Biochemist: Our target is a stress-response A/B barrel domain-containing protein, possibly just one domain of it: MILHCVWIRFKATLRPEERAAIYAALAALRDVIPGMVSVSCGPNVSPEGLQGGFLDGFVVTFENADARDRYLVHPDHVAVGKRIVTAAEGGVSGLLVFDLAT

The starting binder is a nanobody, numbered sequentially along its chain: QVQLQESGGGLVQAGGSLKLSCTASGLLSGFPYTGWFRQIARKKREFVASIFAYEDKTNYLDSVKGRFIISRDDAKNTLYLQMNSLKPEDTAVYYCAATTNLRGGDRPERYKYWGQGTQVTVSS

Predicted structure:
């Protein structure tokens, strides 16, 4: 399995409604992209003070690396990815991505 | 696997124009970065132009700015390079490339998928 972890520094001006809409759109990809085992989105609730400014994020669990690769180039994912990059502080610089193999 | 195929190369006089095309077995619109690189004999591949789809931004090698135009037609699944005011130093094999690396940019080592190349020869 692949856990595709994306930590996000959203812009301070981003409305809560738009953040929720982004997460809903990401979760809905599971209905149209094969091989997405689960999608979890939400705030970073760590009490340890080690967030590095990454206060939001999501995890997509994939069956395997091929499923992750097909997701990355799927047009519907690209559309959601554009919304995320636009909403992130500094664009791509506001993202931290960690793909954990299990 | 995504396969890329270039076309439109050839021989042209200095000052002339050519338009390169690149098609793919998968959707080009699915790649964060698509672009053109060129190789002059026995040298490293040189960045020419790219589209970053996630920010709708284009980037160009300084020496081709204002002469070359990268574009993509998603309905035709085709990436283009319009090359105007060609100079003999533009003579090279031109490659289209694509990657899911969101920091692909002008770095050929970050591009995973490559075409076979098309020769452009600009005569003086």
């Amino acid at each position: 399995m692949i856990l595709h972890c994306v930590w996000i520094r959203f812009k301070a001006t981003l409305r809560p409604e738009e953040r929720a809409a982004i997460y809903a759109a990401l979760a809905a990809l599971r209905d149209v992209i094969p091989g997405m085992v689960s999608v979890s989105c939400g705030p970073n609730v760590s009490p340890e003070g080690l967030q590095g400014g990454f206060l939001d994020g999501f995890v997509v669990t994939f069956e395997n690396a091929d499923a992750r690769d097909r997701y990355l180039v799927h047009p519907d994912h690209v559309a959601v990815g554009k919304r995320i990059v636009t909403a992130a502080e500094g664009g791509v610089s506001g993202l931290l991505v960690f793909d954990l193999a299990t | 696997q995504v396969q890329l195929q270039e076309s439109g190369g050839g021989l042209v006089q200095a000052g002339g124009s050519l338009k390169l095309s690149c098609t793919a077995s998968g959707l080009l619109s699915g790649f964060p970065y698509t672009g053109w690189f060129r190789q002059i004999a026995r040298k490293k591949r040189e960045f020419v132009a790219s589209i970053f789809a996630y920010e709708d931004k284009t980037n160009y090698l300084d020496s081709v700015k204002g002469r070359f135009i990268i574009s993509r037609d998603d309905a035709k699944n085709t990436l283009y390079l319009q090359m105007n005011s060609l100079k003999p130093e533009d003579t090279a094999v031109y490659y289209c490339a694509a990657t899911t690396n969101l920091r692909g940019g002008d770095r050929p080592e970050r591009y995973k998928y490559w075409g076979q190349g098309t020769q452009v020869t600009v005569s003086s």

How does it sit?

Structural biologist: All the structures and binding effects here come from computation, with nothing measured. The nanobody lies against a helical surface. In CDR1, its Leu27 meets target Pro75 and its Phe31 meets target Val73. In CDR2, Tyr54 covers target Val78, Gly81, Lys82 and Val85, Glu55 also touches Val85, and Asp56 forms a salt bridge with Lys82. Binder Phe52, together with Leu102 and Arg103 from CDR3, gathers around target Val92.

Biochemist: What does Y54R+T100H do?

Structural biologist: Predicted affinity falls sharply, and the variant has no reliable placement. Arginine replaces a ring that covered a largely nonpolar patch and could bring positive charge near target Lys82. That is a plausible cause, though histidine also replaces a threonine that grazed target Leu72 and Val73.

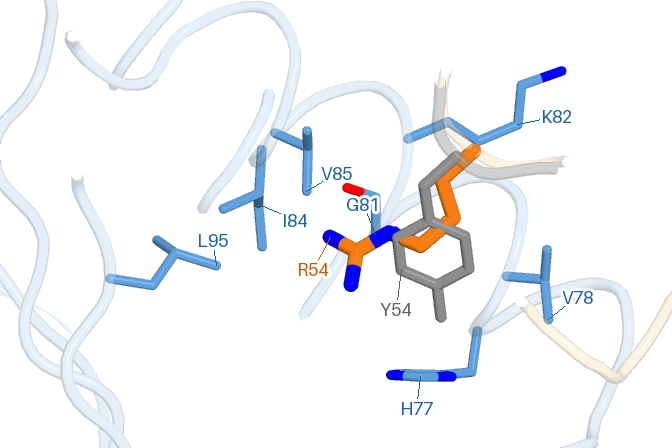
Y54R, laid onto the earlier pose near target Val78, Gly81, Lys82 and Val85, with the old side chain gray, the new one orange and target residues blue. These views use one predicted model apiece and draw its polar contacts as dashes; some don't hold up in repeat predictions, and the text doesn't count them.

Biochemist: And F52I+Y54W?

Structural biologist: It comes out behind in the prediction, with an uncertain pose. Isoleucine removes the ring beside target Val92, while tryptophan enlarges the one over Val78 and Val85. Both are hydrophobic, so shape may be the issue.

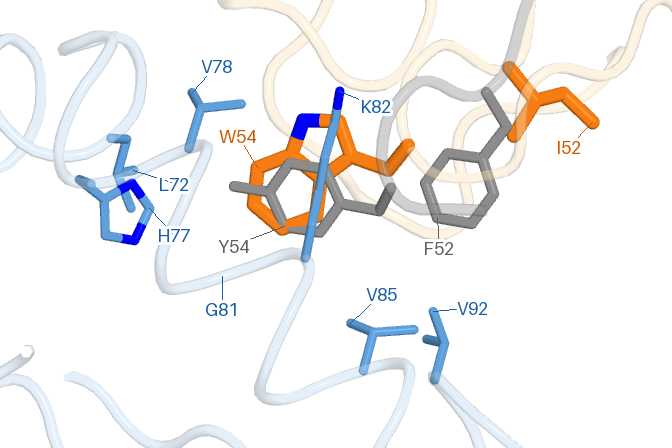
Y54W and F52I near target Val78, Lys82, Val85 and Val92.

Biochemist: What about L27F+F52L?

Structural biologist: Computed binding goes down steeply. The changes put a ring where leucine met target Pro75 and take one away from target Val92. Without a dependable pose, I can't say which matters more.

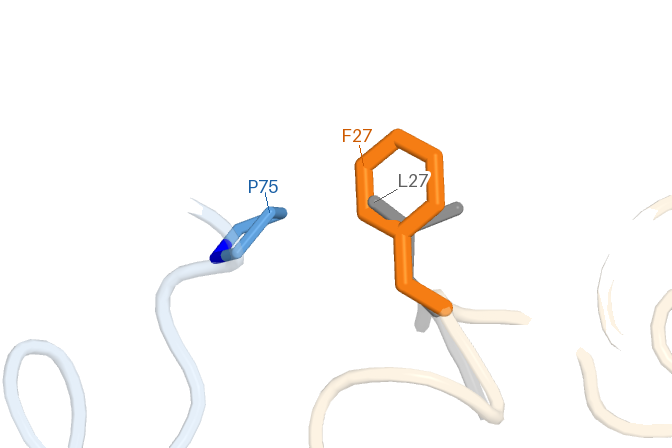
L27F beside target Pro75.

Biochemist: How does A53T+T100V fare?

Structural biologist: Predicted binding is improved, and this becomes the working design. Binder Thr53 brushes target Val78 as well as the Lys82 that alanine reached. Binder Val100 lightly touches target Val73, where threonine grazed both Leu72 and Val73. Trading a hydroxyl for a methyl may suit those nonpolar neighbors, but such faint contacts explain little.

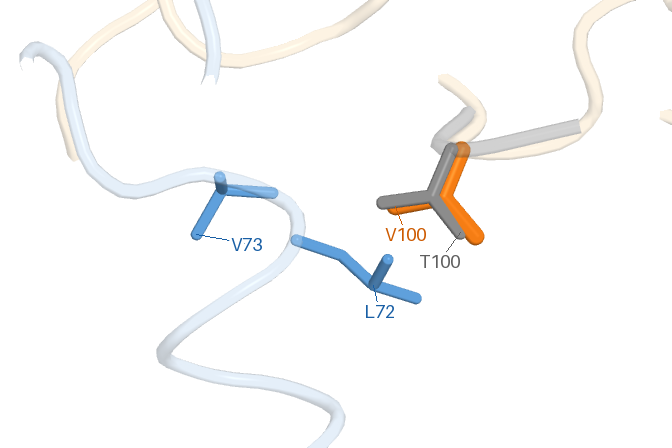
T100V beside target Leu72 and Val73.

Biochemist: Next is S29G+T34S.

Structural biologist: The pair is predicted to be neutral, so the working design stays. Binder position 29 just skims target Val78 with either residue, and position 34 has no stable target contact before or after.

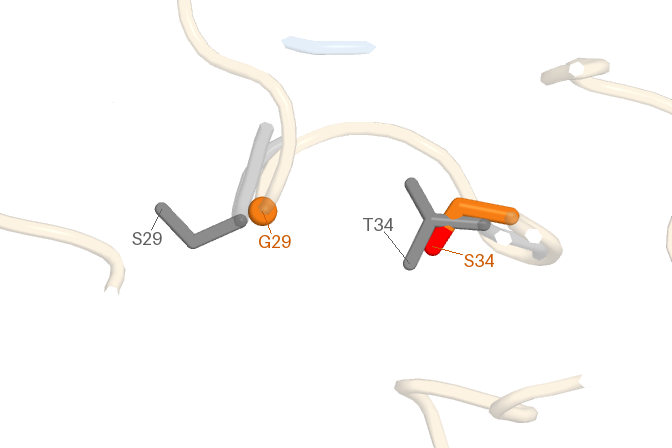
S29G and T34S, with no target residue near enough to draw.

Biochemist: What happens with G30Y+L102P?

Structural biologist: The variant comes out far behind in the prediction and can't be placed with confidence. A large ring replaces a glycine lying close to target Leu72, Val73 and Val78. Proline removes the leucine against target Val92 and restricts the CDR3 backbone. Either could be disruptive.

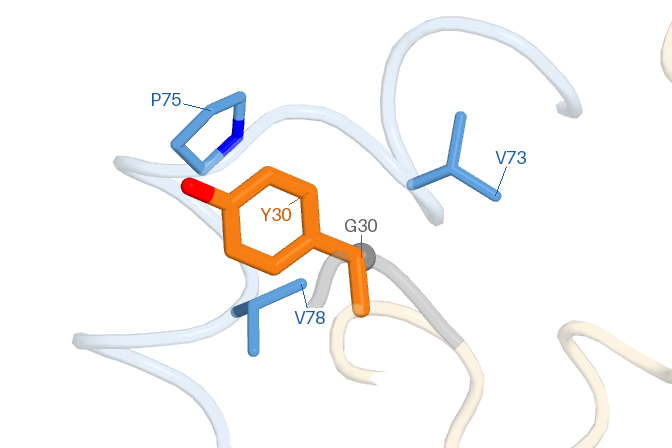
G30Y near target Val73, Pro75 and Val78.

Biochemist: And F31Y+P108E?

Structural biologist: Predicted affinity rises, and both changes are kept. Binder Tyr31 rests against target Val73 as phenylalanine did, while position 108 makes no lasting target contact with either side chain. The contacts don't account for the gain.

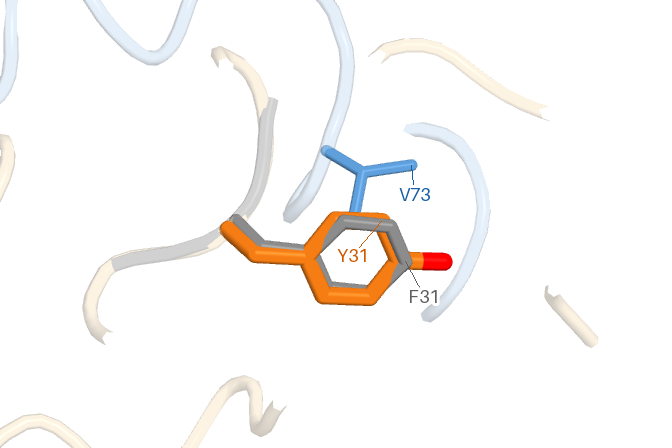
F31Y beside target Val73.

Biochemist: What does Y31G+T53S give?

Structural biologist: Predicted binding is reduced. Binder Gly31 only skims target Val73 and Val78, and the pose shifts. New contacts do appear: binder Ser53 makes a backbone hydrogen bond to target Lys82, binder Val2 meets target Val73, and binder Ser29 hydrogen-bonds to the Val73 backbone and touches target Pro75. I infer that these don't make up for the missing ring.

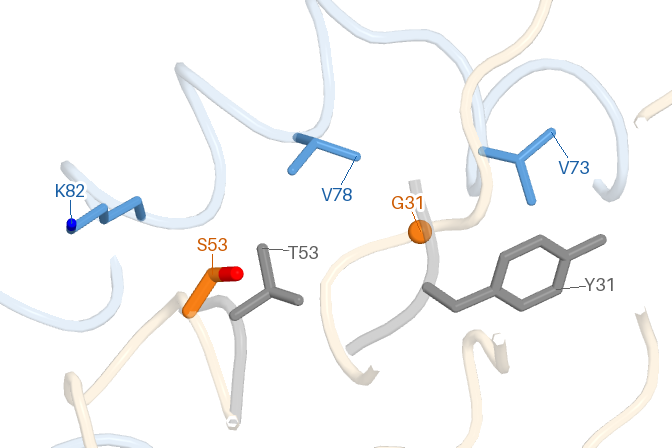
T53S and Y31G near target Val73, Val78 and Lys82.

Biochemist: How about G30I+L102I?

Structural biologist: This is predicted to be strongly deleterious, and no trustworthy pose emerges. Isoleucine adds bulk where glycine sat near target Val73 and Val78. At binder position 102, it moves the branch point closer to the backbone, which might spoil the fit against target Val92.

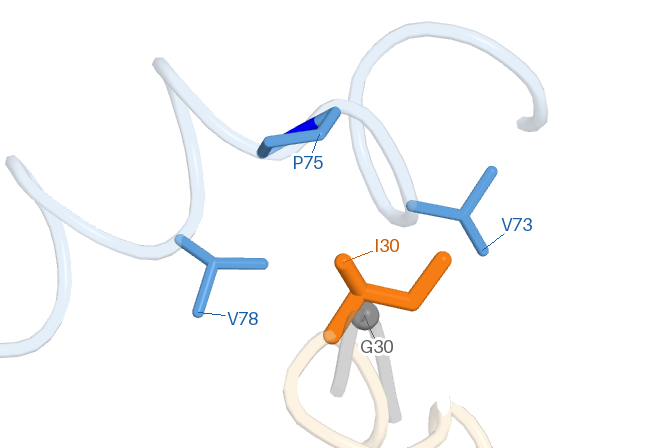
G30I near target Val73, Pro75 and Val78.

Biochemist: What of G30P+Y54F+E55D?

Structural biologist: Computed binding goes down a long way. Binder Pro30 gains packing against target Val73 and Val78, and Phe54 lies over target Val78, Lys82 and Val85. However, the shorter Asp55 no longer reaches Val85, and binder Asp56 loses its salt bridge to Lys82. Those losses may outweigh the new packing, although no single change can be blamed.

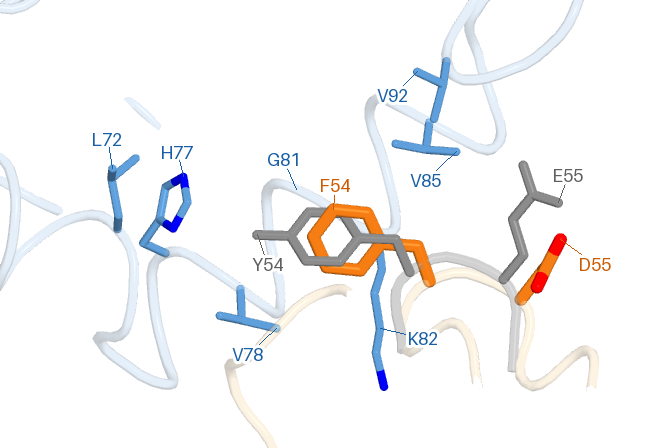
Y54F and E55D near target Val78, Gly81, Lys82 and Val85.

Biochemist: Then L28T+S29G+G30T?

Structural biologist: It comes out ahead in the prediction, and all three changes carry forward. Where glycine made only glancing contacts, binder Thr30 forms a backbone-to-backbone hydrogen bond with target Val73 and nestles against Val78. Binder Thr28 and Gly29 brush Val73, and Leu27 now lies along target Asp69, Arg70 and Val73. CDR1 seems to settle more snugly, which I can credit only to the three together.

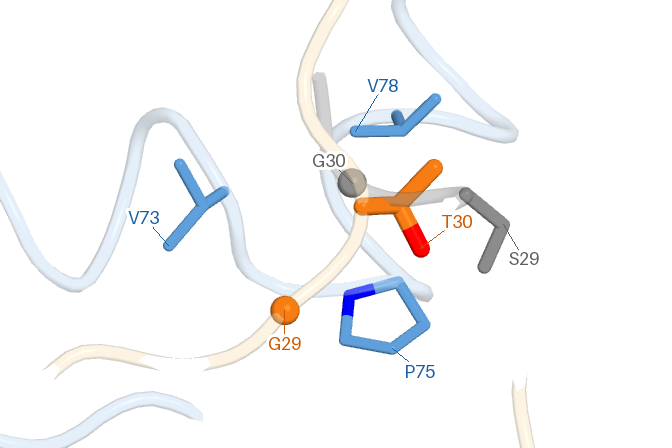
G30T and S29G near target Val73, Pro75 and Val78.

Biochemist: What follows from L27Y+T53E?

Structural biologist: Predicted affinity falls. Binder Tyr27 keeps contact with target Val73 and hydrogen-bonds to the Arg70 backbone, but gives up leucine's packing against Asp69 and Arg70. Binder Glu53 only grazes target Val78 and Lys82, as threonine did, and forms no salt bridge. The lost packing may be the cost.

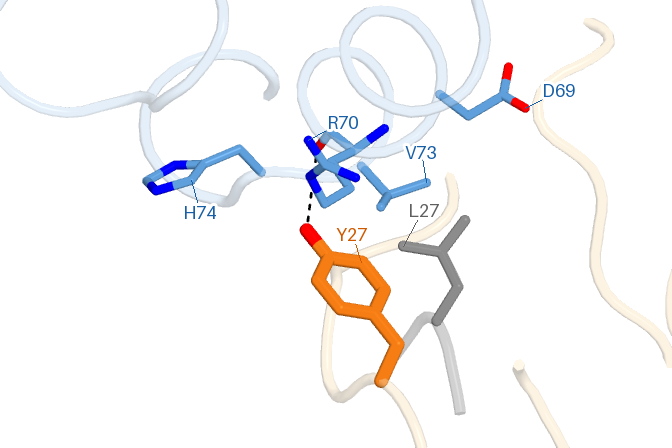
L27Y near target Asp69, Arg70 and Val73.

Biochemist: And P32A+G104A?

Structural biologist: The pair is predicted to be beneficial and joins the working design. Neither binder position has a steady target contact, before or after. Replacing proline and glycine alters the shapes a loop can adopt, so the effect may be indirect, but that is conjecture.

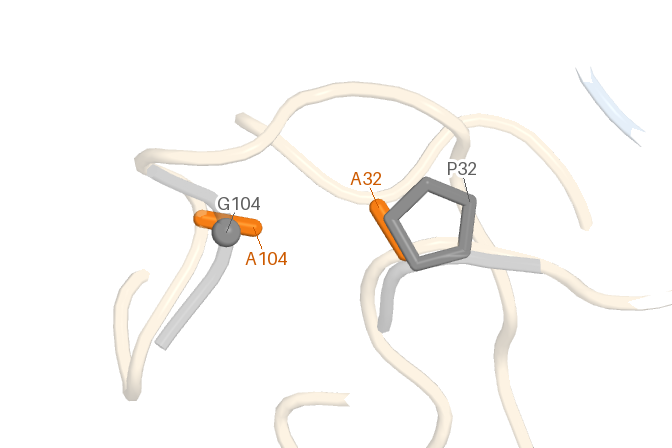
P32A and G104A, with no target residue close enough to show.

Biochemist: How does L102T+R103F compare?

Structural biologist: Computed binding goes down. Binder Phe103 still meets target Val92 as arginine did, but the smaller, more polar Thr102 loses that contact. The missing leucine is a likely reason, though the arginine's charge is gone too.

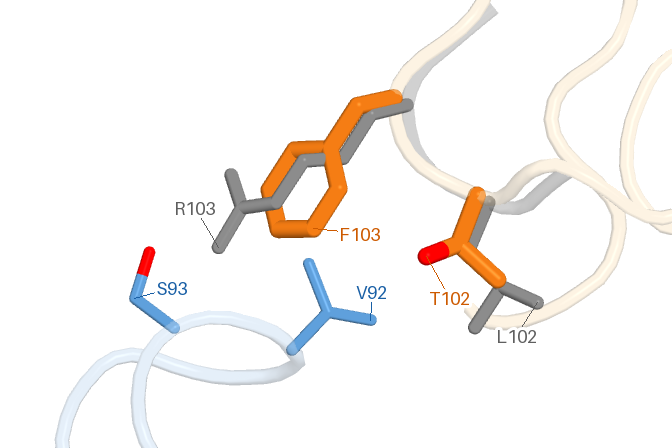
R103F and L102T near target Val92 and Ser93.

Biochemist: What about T28I+T30Y?

Structural biologist: This variant comes out behind in the prediction. Binder Tyr30 spreads over target Val73, Pro75 and Val78, but the backbone hydrogen bond disappears, and Ile28 loses threonine's light touch on Val73. Binder Leu27 trades target Arg70 and Val73 for Pro75. The extra bulk appears to unseat the loop.

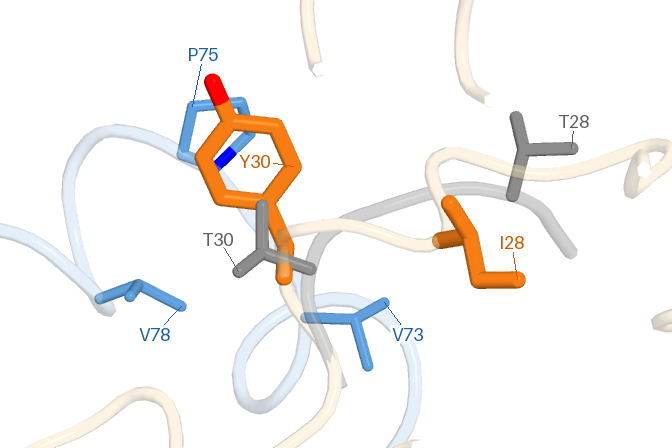
T30Y and T28I near target Val73, Pro75 and Val78.

Biochemist: And L27F+Y31L?

Structural biologist: Predicted binding is greatly reduced. Both new side chains still touch target Val73, but binder Phe27 lacks leucine's contacts with target Asp69 and Arg70. A rigid ring may fit that spot poorly, and losing the ring at binder position 31 could add to the penalty.

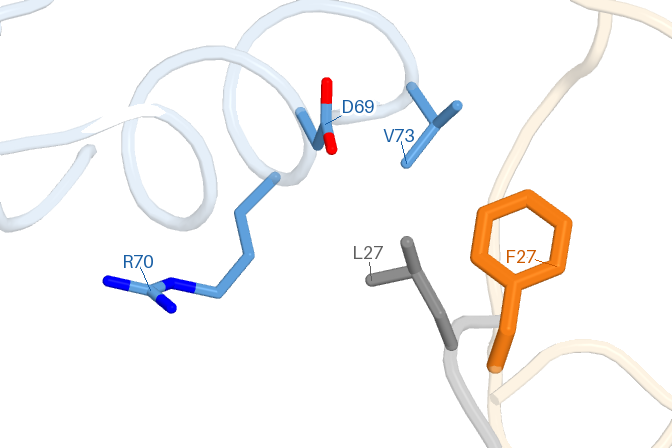
L27F near target Asp69, Arg70 and Val73.

Biochemist: What does T30P+Y54F do?

Structural biologist: Predicted affinity falls. Binder Phe54 keeps tyrosine's contacts, and Glu55 gains one with target Val85. Binder Pro30 sits against target Pro75 and Val78 without the backbone hydrogen bond to Val73. Proline has no amide hydrogen and constrains the loop, so I suspect it, though the tyrosine hydroxyl might also count.

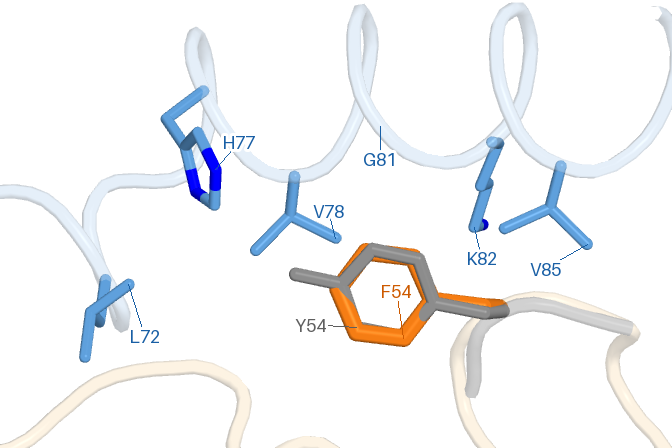
Y54F near target Val78, Gly81, Lys82 and Val85.

Biochemist: Which design is best overall?

Structural biologist: The one carrying L28T+S29G+G30T+F31Y+P32A+A53T+T100V+G104A+P108E. It comes out far ahead of the start in the prediction, with a confidently modelled interface in which binder Val100 now rests against target Leu72.

Its sequence is: QVQLQESGGGLVQAGGSLKLSCTASGLTGTYAYTGWFRQIARKKREFVASIFTYEDKTNYLDSVKGRFIISRDDAKNTLYLQMNSLKPEDTAVYYCAATVNLRAGDREERYKYWGQGTQVTVSS

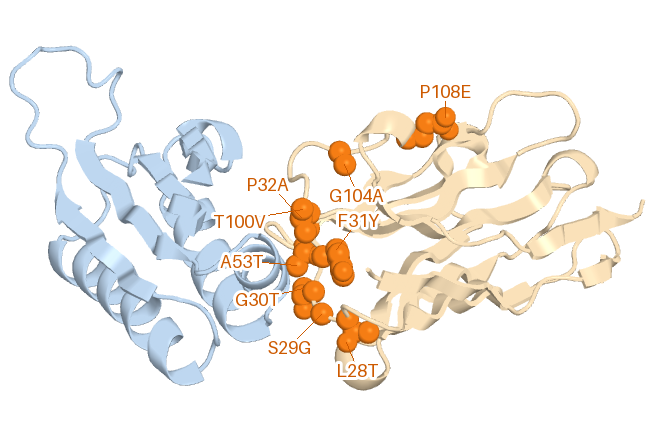
The final complex, with the target pale blue, the binder pale orange and the side chains that differ from the start as orange spheres.

Biochemist: So what does this target want from a binder?

Structural biologist: The predictions favor closely fitted, mostly nonpolar contacts, supported by a backbone hydrogen bond and a salt bridge. Around target Val73, they favor leucine at binder position 27, reaching target Asp69 and Arg70, an aromatic ring at 31, and threonine at 30, with its backbone bonded to Val73 and its side chain against target Val78. A small nonpolar residue at binder position 100 suits target Leu72.

They also favor binder Tyr54 across the target helix from Val78 to Val85, the acidic binder Asp56 opposite target Lys82, and binder Phe52, Leu102 and Arg103 around target Val92.

The changes to avoid are rings at binder position 27, bulky residues or proline at 30, loss of the ring at 31 or 52, and replacements for Tyr54 or Leu102. Every variant included more than one change, so these preferences are inferences from combinations.